# A nanobody against the helix and strand face of a DUF2007 domain

A surface built from a helix and neighbouring strands asks for several kinds of chemistry at once. Its carboxylates and exposed backbone need polar partners to replace water, while its aromatic and aliphatic side chains invite close packing. The target here, a DUF2007 domain-containing protein from Butyricicoccus pullicaecorum, presents such a surface to a 113-residue nanobody. All structures and outcomes below are computed predictions, and real binding may differ.

Target sequence: MLFDKREVFVSYSERDLYQMQHALEQAGIDYVIRQKDIRPHGGARMRWGGNQDAAIEYRILVDKKDEEQARHVIGRC

Starting nanobody: QVQLQESGGGLVQPGGSLRLSCAASGTIDDINIMGWYRQAPGKERELVASIFDEDRTFYAESVEGRFTISRDNVKNTLYLQMNSLKPEDTAMYYCRDLTTNSWGQGTQVTVSS

Co-folded model of the target and the binder:
């Protein structure tokens, strides 16, 4: 029987994600990160200025037993 | 399933350099989040560096400016260039695929006079 995963954080900011990784590591909470590329044309560049790097969506998932602690740790960041 | 194998560790003098490699095999997506971790004897494992989409990188403060994480997506290989090594960098170094939660076996780095 496998543990259910719970999503505790969603971001388009890799800097914020790294901050959450650090916080979860210090709390000893195991986690995985999933990403979804939502950029048009798979990231091909045809653009004039702007922040198109925000097209990757990152999610942090934890085991169900750690969900409450993980949300607490992430919320203090 | 991704399998990871580290190499490149060894004994080096303070101030020296090493380059660690982590070869990935199995089914690899183009965009995996990877990281290097280390664990010194008697200490907890710590995250040293992470690499994200489009090779954006982040580092622990203790290694900022000395270590560089990089990867070659054609060879499916993750690297950690370690410069200006200090005795405090002595540890077992592990690579991790944070998307699949896969870990390598580790490679020992020892910095000693």
């Amino acid at each position: 029987m496998l543990f259910d995963k719970r999503e505790v954080f969603v971001s388009y900011s890799e800097r914020d994600l790294y901050q959450m990784q650090h916080a979860l590591e210090q709390a000893g909470i195991d986690y995985v990160i999933r990403q979804k590329d939502i950029r048009p044309h798979g990231g091909a560049r045809m653009r004039w200025g702007g922040n198109q790097d925000a097209a990757i969506e990152y999610r942090i998932l934890v085991d169900k037993k750690d969900e409450e602690q993980a949300r607490h740790v992430i919320g203090r960041c | 399933q991704v399998q990871l194998q580290e190499s490149g560790g060894g004994l080096v003098q303070p101030g020296g350099s090493l380059r660690l490699s982590c070869a990935a095999s199995g089914t690899i997506d183009d965009i995996n989040i990877m990281g290097w971790y280390r664990q010194a004897p008697g200490k907890e494992r710590e995250l040293v560096a992470s690499i994200f989409d489009e090779d954006r990188t982040f580092y622990a403060e203790s290694v900022e400016g000395r270590f560089t994480i990089s990867r070659d997506n054609v060879k499916n290989t993750l690297y950690l260039q370690m410069n200006s090594l200090k005795p405090e960098d002595t540890a077992m170094y592990y690579c991790r695929d944070l998307t699949t939660n896969s870990w390598g076996q580790g490679t020992q780095v020892t910095v000693s006079s």

Numbering runs sequentially along each chain, without an antibody scheme. On the target, E14, R15, L17, Y18, Q21 and E25 are helical, D30 and Y31 lie in a loop, and V32 to Q35, I56 and Y58 belong to strands. Residues below are the binder's unless assigned to the target. Each mutant is made from, and compared with, the baseline, meaning the best design so far.

## CDR1 and CDR2 across the strand and helix

I31L changes a CDR1 residue that hydrogen-bonds through backbone to target Q35. In the model, the edit renders the binder less sticky toward the target. The backbone bond survives and R56 gains a hydrogen bond to target Y58, but E54 loses its salt bridge to target R39. Moving the side chain's branch point may subtly reseat the loops.

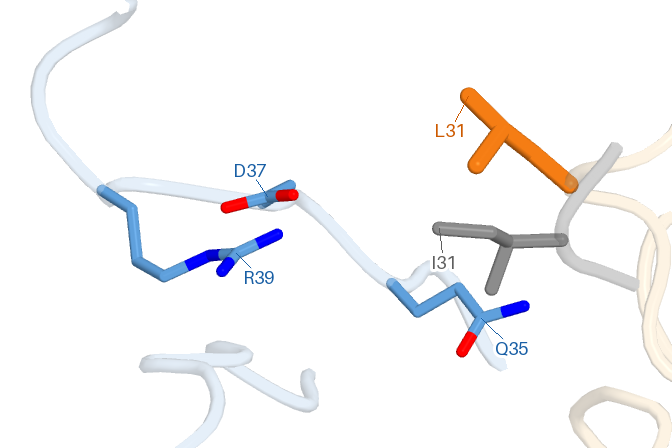
I31L beside target Q35, D37 and R39, with the old side chain gray, the new one orange and target residues blue. Here and below, any dashes link polar atoms that lie close in one sampled model; the text follows the consensus of the predictions, so the two can differ.

S50G removes a CDR2 side chain that has no persistent contact with the target. With glycine in place, predicted affinity falls steeply, and the model cannot place the binder reliably. The contacts do not explain this, though glycine may loosen the structure supporting CDR2.

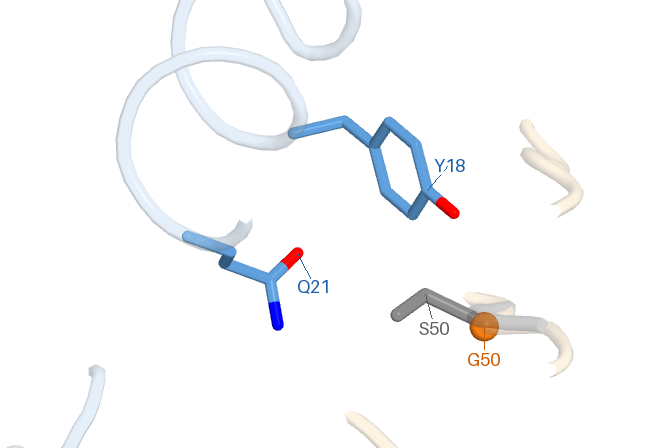
S50G, laid onto the baseline pose, with target Y18 and Q21.

Y59W enlarges another CDR2 residue without a regular partner on the target. If this edit is made, the binder is expected to bind worse. Tryptophan only grazes target Y18, and the bridge from E54 to target R39 disappears, so the extra ring surface seems to buy little.

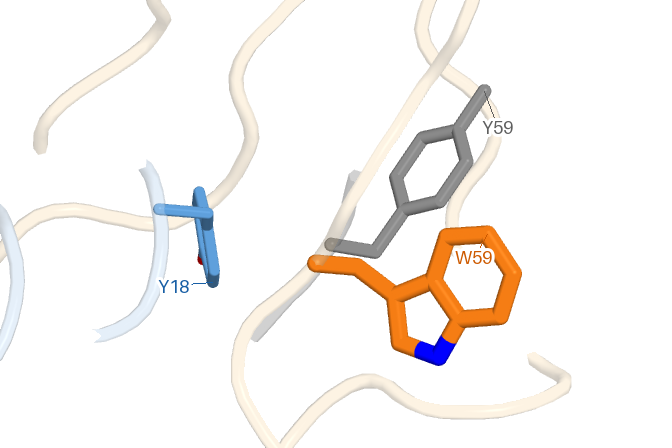
Y59W with target Y18.

R56L and F58Y alter CDR2 together. R56 forms a salt bridge with target E14, and F58 lies against E14, R15 and Y18 of the target helix. Computed against the baseline, the outcome is negative for binding. The mutant's placement is uncertain, and either the lost charge or the added hydroxyl could contribute.

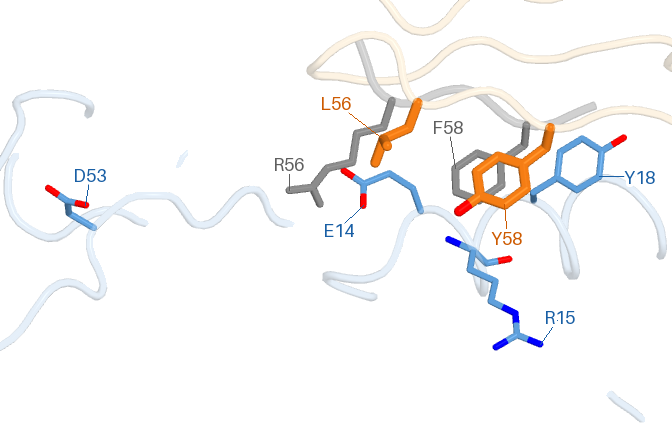
R56L and F58Y with target E14, R15, Y18 and D53.

The next mutant pairs I33L in CDR1 with F58K. Binder I33 rests on target I33 and Q35, while F58 covers the helix. According to the prediction, the pair makes the binder far worse at holding the target. No dependable complex emerges. A flexible cation may be a poor substitute for a flat ring, but its effect cannot be separated from that of the leucine.

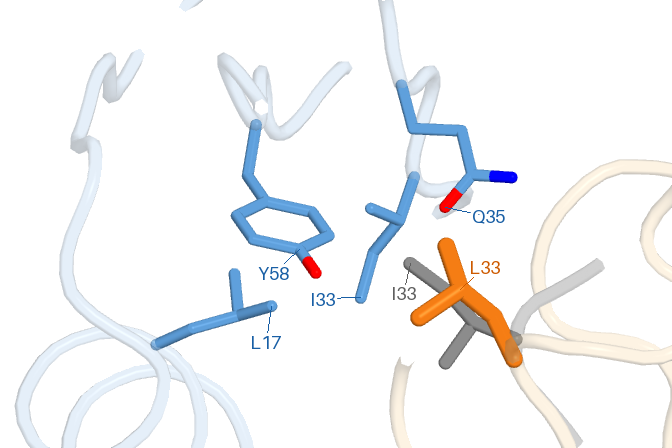
I33L among target L17, I33, Q35 and Y58.

F58Y alone adds just a hydroxyl to the ring that meets target E14, R15 and Y18. Under this edit, modelled affinity moves downward, and the binding geometry becomes unclear. The hydroxyl is thus unfavorable even with R56 intact, perhaps because it crowds the helix or must shed water without finding a partner.

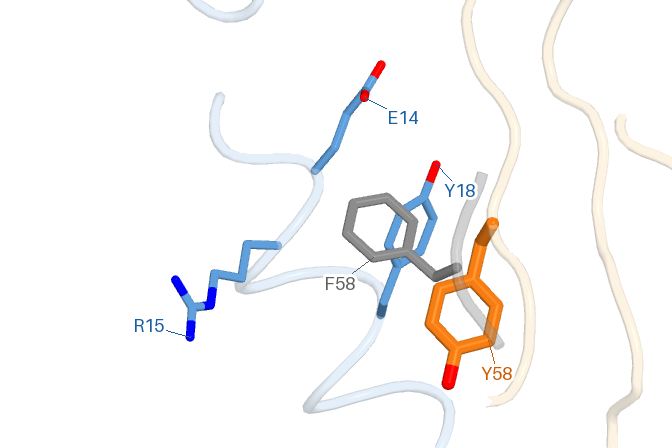
F58Y beside target E14, R15 and Y18.

## The acidic patch and the helix face

E54V in CDR2 and R96N in CDR3 each remove a charge. E54 pairs with target R39, while R96 bridges target E25 and D30 and hydrogen-bonds to the backbone of target Y31. Together the edits are predicted to render the binder much less sticky, and they leave it without a settled position. Neither replacement can form a salt bridge, a plausible cause, although this mutant cannot apportion the loss.

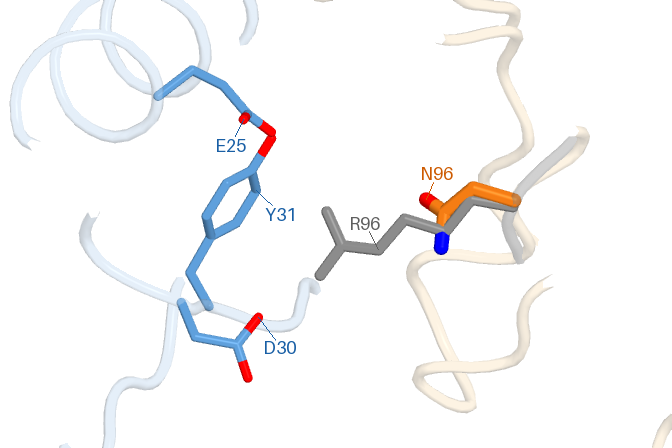
R96N, superimposed on the baseline pose, with target E25, D30 and Y31.

I31L and F58Y now come together, one at the backbone bond to target Q35 and the other over target E14, R15 and Y18. When both are put into the binder, computed affinity falls. The nanobody shifts, and the new tyrosine keeps only target Y18. F52 and R56 gain hydrogen bonds to target Q35, and R56 another to target Y58. However, L47 leaves target Y18, F52 leaves target E14, and E54 parts from target R39. The new bonds apparently do not repay those losses.

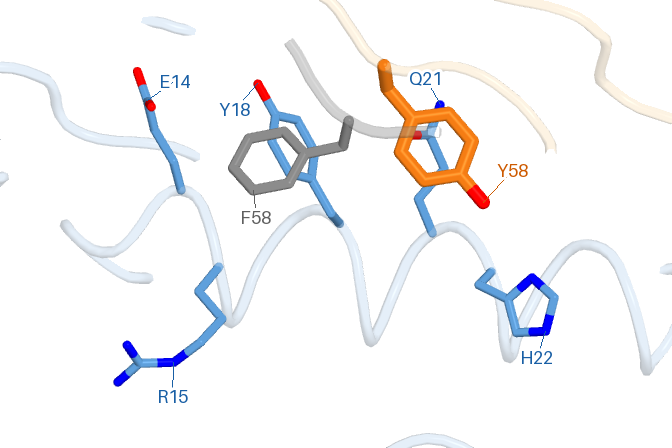
F58Y with target E14, R15, Y18, Q21 and H22.

## CDR3 along the target loop and strand

L98H changes a CDR3 residue whose side chain leans on target Y31 and whose backbone pairs with that of target I33. With histidine here, the binder is predicted to bind worse. Yet H98 keeps both contacts, packs against target I33 and hydrogen-bonds to target Q21, while N32 reaches target Q35. The contacts alone do not account for the decline; the cost of partly burying a polar ring might.

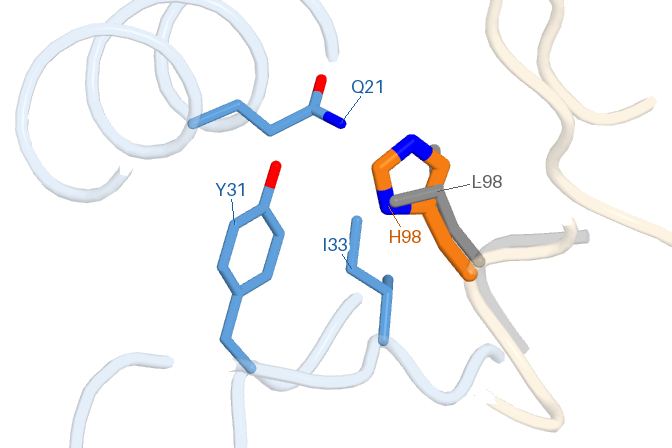
L98H among target Q21, Y31 and I33.

F52V and L98S shrink two side chains. F52 in CDR2 covers target E14, L17 and Y58, and L98 covers target Y31. Against the baseline, the computed outcome is about flat, and the pair is not kept. Valine retains only target E14, while serine preserves the backbone bond and touches target I33.

Elsewhere, I31 meets target I56, N32 bonds to target Q35, and binder I33 trades target Q35 for target L17. Y37 loses its hydrogen bond to target E25, and E54 its bridge to target R39. The new CDR1 contacts may offset what is given up.

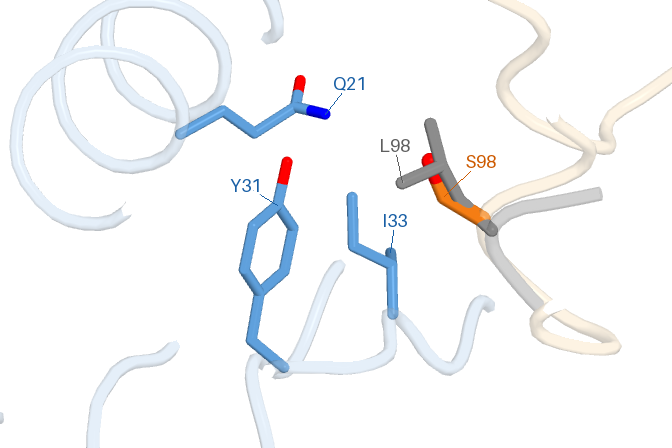
L98S with target Q21, Y31 and I33.

R96S changes only the arginine that engages target E25, D30 and Y31. The prediction is that serine makes the binder much worse at holding the target, with no trustworthy docking arrangement. As with the asparagine mutant, a short neutral side chain probably lacks both the reach and the charge for this acidic patch.

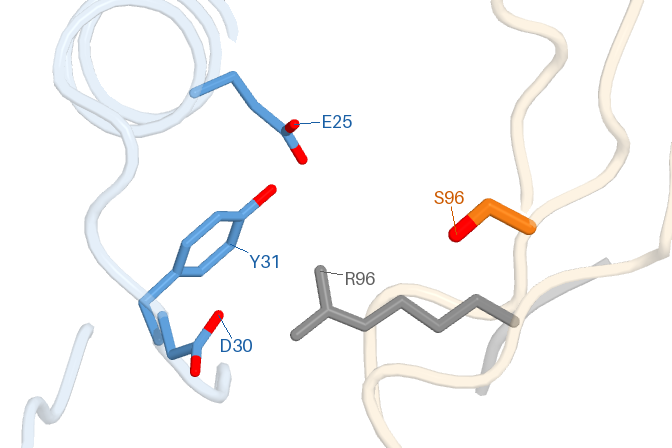
R96S with target E25, D30 and Y31.

T99N replaces a CDR3 threonine that only brushes target V32 and I33. Under this edit, predicted affinity moves upward, and the mutant replaces the starting design as the baseline. Asparagine hydrogen-bonds to the backbone of target I33 and to target Q35. Its amide reaches farther than threonine's hydroxyl, which likely suits the exposed strand. The gain comes even though F58 loses contact with target E14, and R96 loses its links to target D30 and the backbone of target Y31.

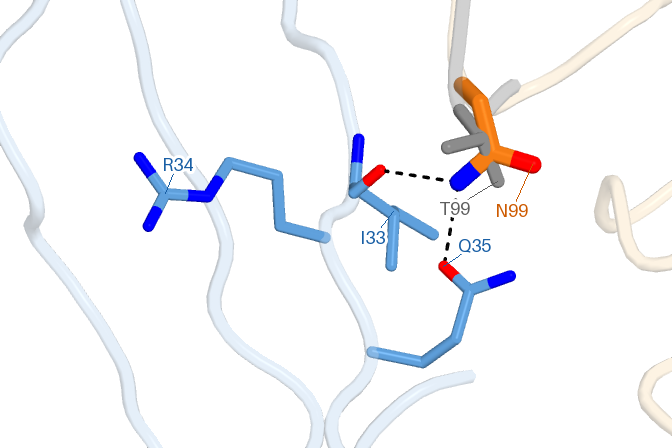
T99N along target I33, R34 and Q35.

## Between the helix and the strands

F52N puts a small amide in place of the ring over target E14, L17 and Y58. In the model, this renders the binder far less sticky, and its orientation is unresolved. Valine is tolerated here, albeit alongside L98S on the earlier baseline, so lost nonpolar character may matter more than lost size.

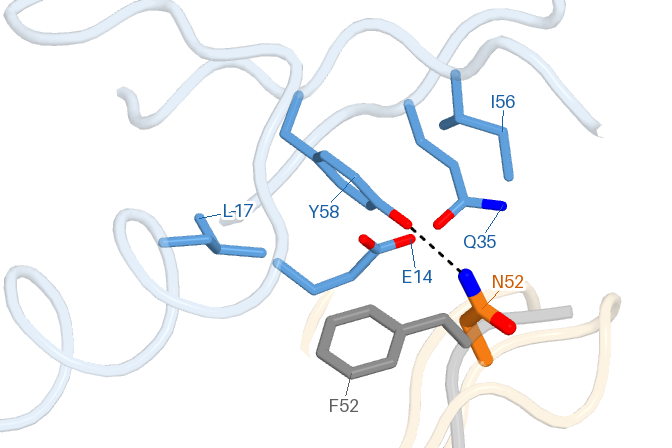
F52N amid target E14, L17, Q35, I56 and Y58.

I33F enlarges the CDR1 residue that now contacts target I33, Q35 and Y58. When phenylalanine is put here, expected affinity drops sharply. The model finds no convincing fit, suggesting that the space is too tight for a rigid ring.

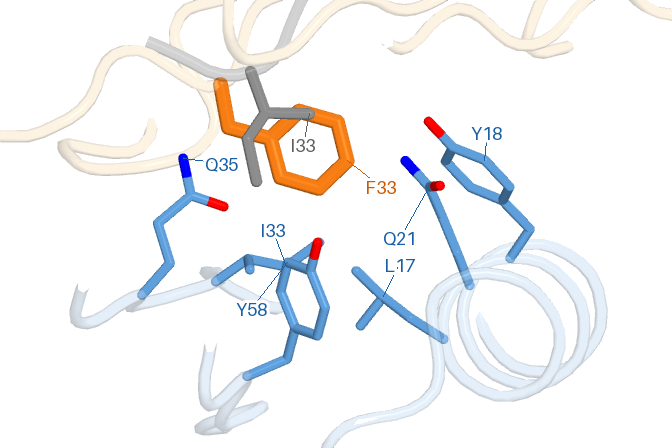
Binder edit I33F with target L17, Y18, Q21, I33, Q35 and Y58.

L98F brings the same ring to the position that rests on target Y31 and pairs with the backbone of target I33. If this edit is made, the binder is predicted to bind better, so it joins T99N in the baseline. F98 keeps the backbone bond and spreads across target Q21, Y31 and I33. L47 and S50 now engage target Q21, and S50 also meets target Y18, though R96 loses contacts with target Y31. Phenylalanine plausibly fills the space between helix and strand without histidine's cost of shedding water.

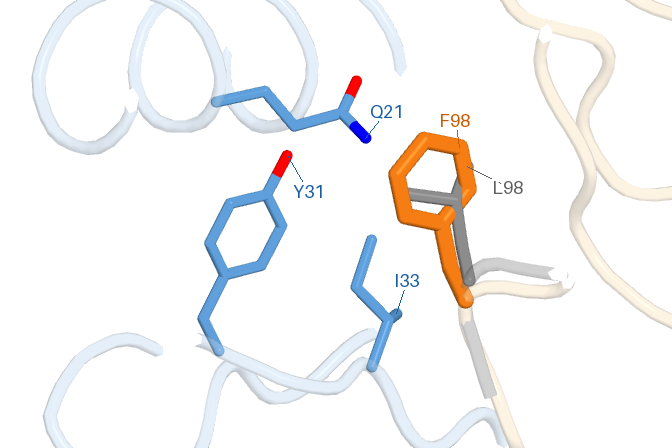
L98F among target Q21, Y31 and I33.

## The flanks of the interface

D53A and R56Y remove opposite charges from CDR2. Binder D53 sits against target I56, and R56 both lies along target E14 and forms a salt bridge with it. Computed against the baseline, the outcome is positive for binding, and both edits are carried forward. Alanine stays on target I56 and adds a backbone hydrogen bond to target Y58, while tyrosine covers target E14 without the bridge. L47 reaches target E25, and R96 regains contacts with target Y31 as F98 leaves it. Alanine may suit a nonpolar neighbour better than aspartate does, but neither edit is tested alone.

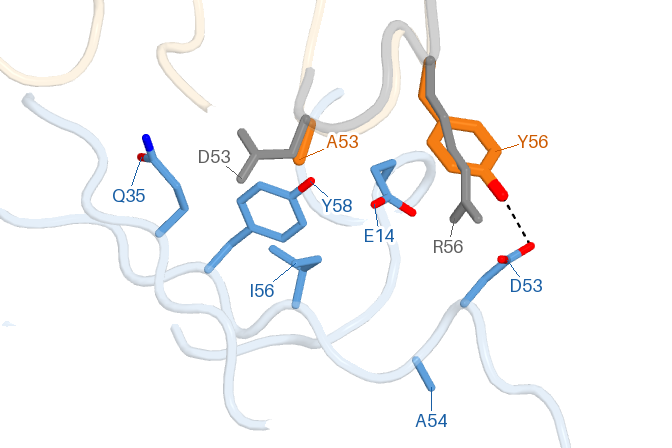
D53A and R56Y with target E14, Q35, D53, A54, I56 and Y58.

I31K and R96Y add a positive charge to CDR1 and remove one from CDR3. I31 touches target Q35 and makes a backbone bond to it, while R96 in this baseline bridges target E25 and D30 and holds target Y31. According to the prediction, the pair makes the binder far worse at holding the target, and no clear binding mode remains. Loss of the arginine fits the other mutants at position 96, although the lysine may also contribute.

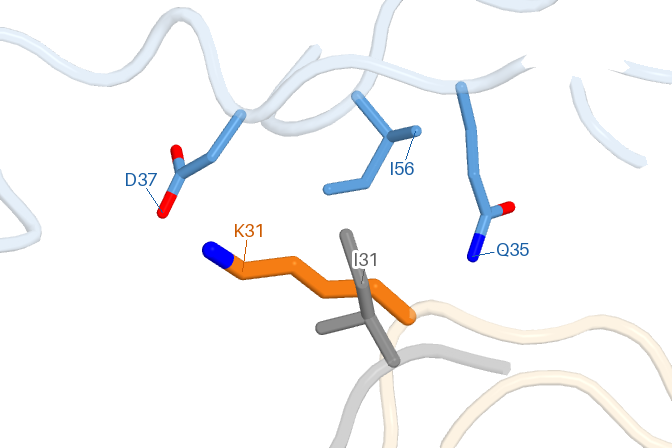
I31K with target Q35, D37 and I56.

## The assembled interface

The best design carries D53A, R56Y, L98F and T99N. It is predicted to bind far better than the starting nanobody, and its interface is modelled with confidence.

Final sequence: QVQLQESGGGLVQPGGSLRLSCAASGTIDDINIMGWYRQAPGKERELVASIFAEDYTFYAESVEGRFTISRDNVKNTLYLQMNSLKPEDTAMYYCRDFNTNSWGQGTQVTVSS

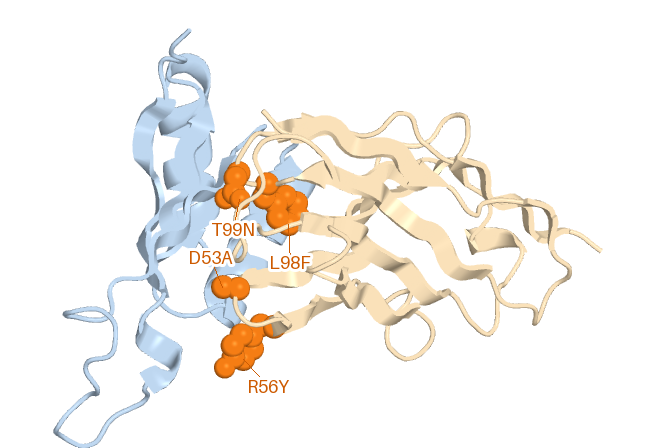
The final complex, with the target pale blue, the binder pale orange and side chains that differ from the start as orange spheres.

At the target's acidic patch, the predictions favor arginine at binder position 96, since every mutant lacking it fares far worse. Framework Y37 and CDR3 N101 add hydrogen bonds nearby, though neither is tested. Along the strand, the favored features are a nonpolar ring at 98, with its backbone pairing intact, and an amide at 99.

Toward the helix, the predictions favor a nonpolar residue at 52, phenylalanine at 58, and serine over glycine at 50. Alanine at 53 and tyrosine at 56 are favored as a pair, so the salt bridge to target E14 appears dispensable in that setting. Isoleucine remains the preferred choice at both 31 and 33.

The changes to avoid, on these predictions, are extra bulk at 33 or 59, a hydroxyl on the ring at 58, and polar substitutes such as asparagine at 52 or histidine at 98. This target appears to want positive charge at its E25 and D30, hydrogen-bond partners along its strand, and closely fitted nonpolar side chains between strand and helix.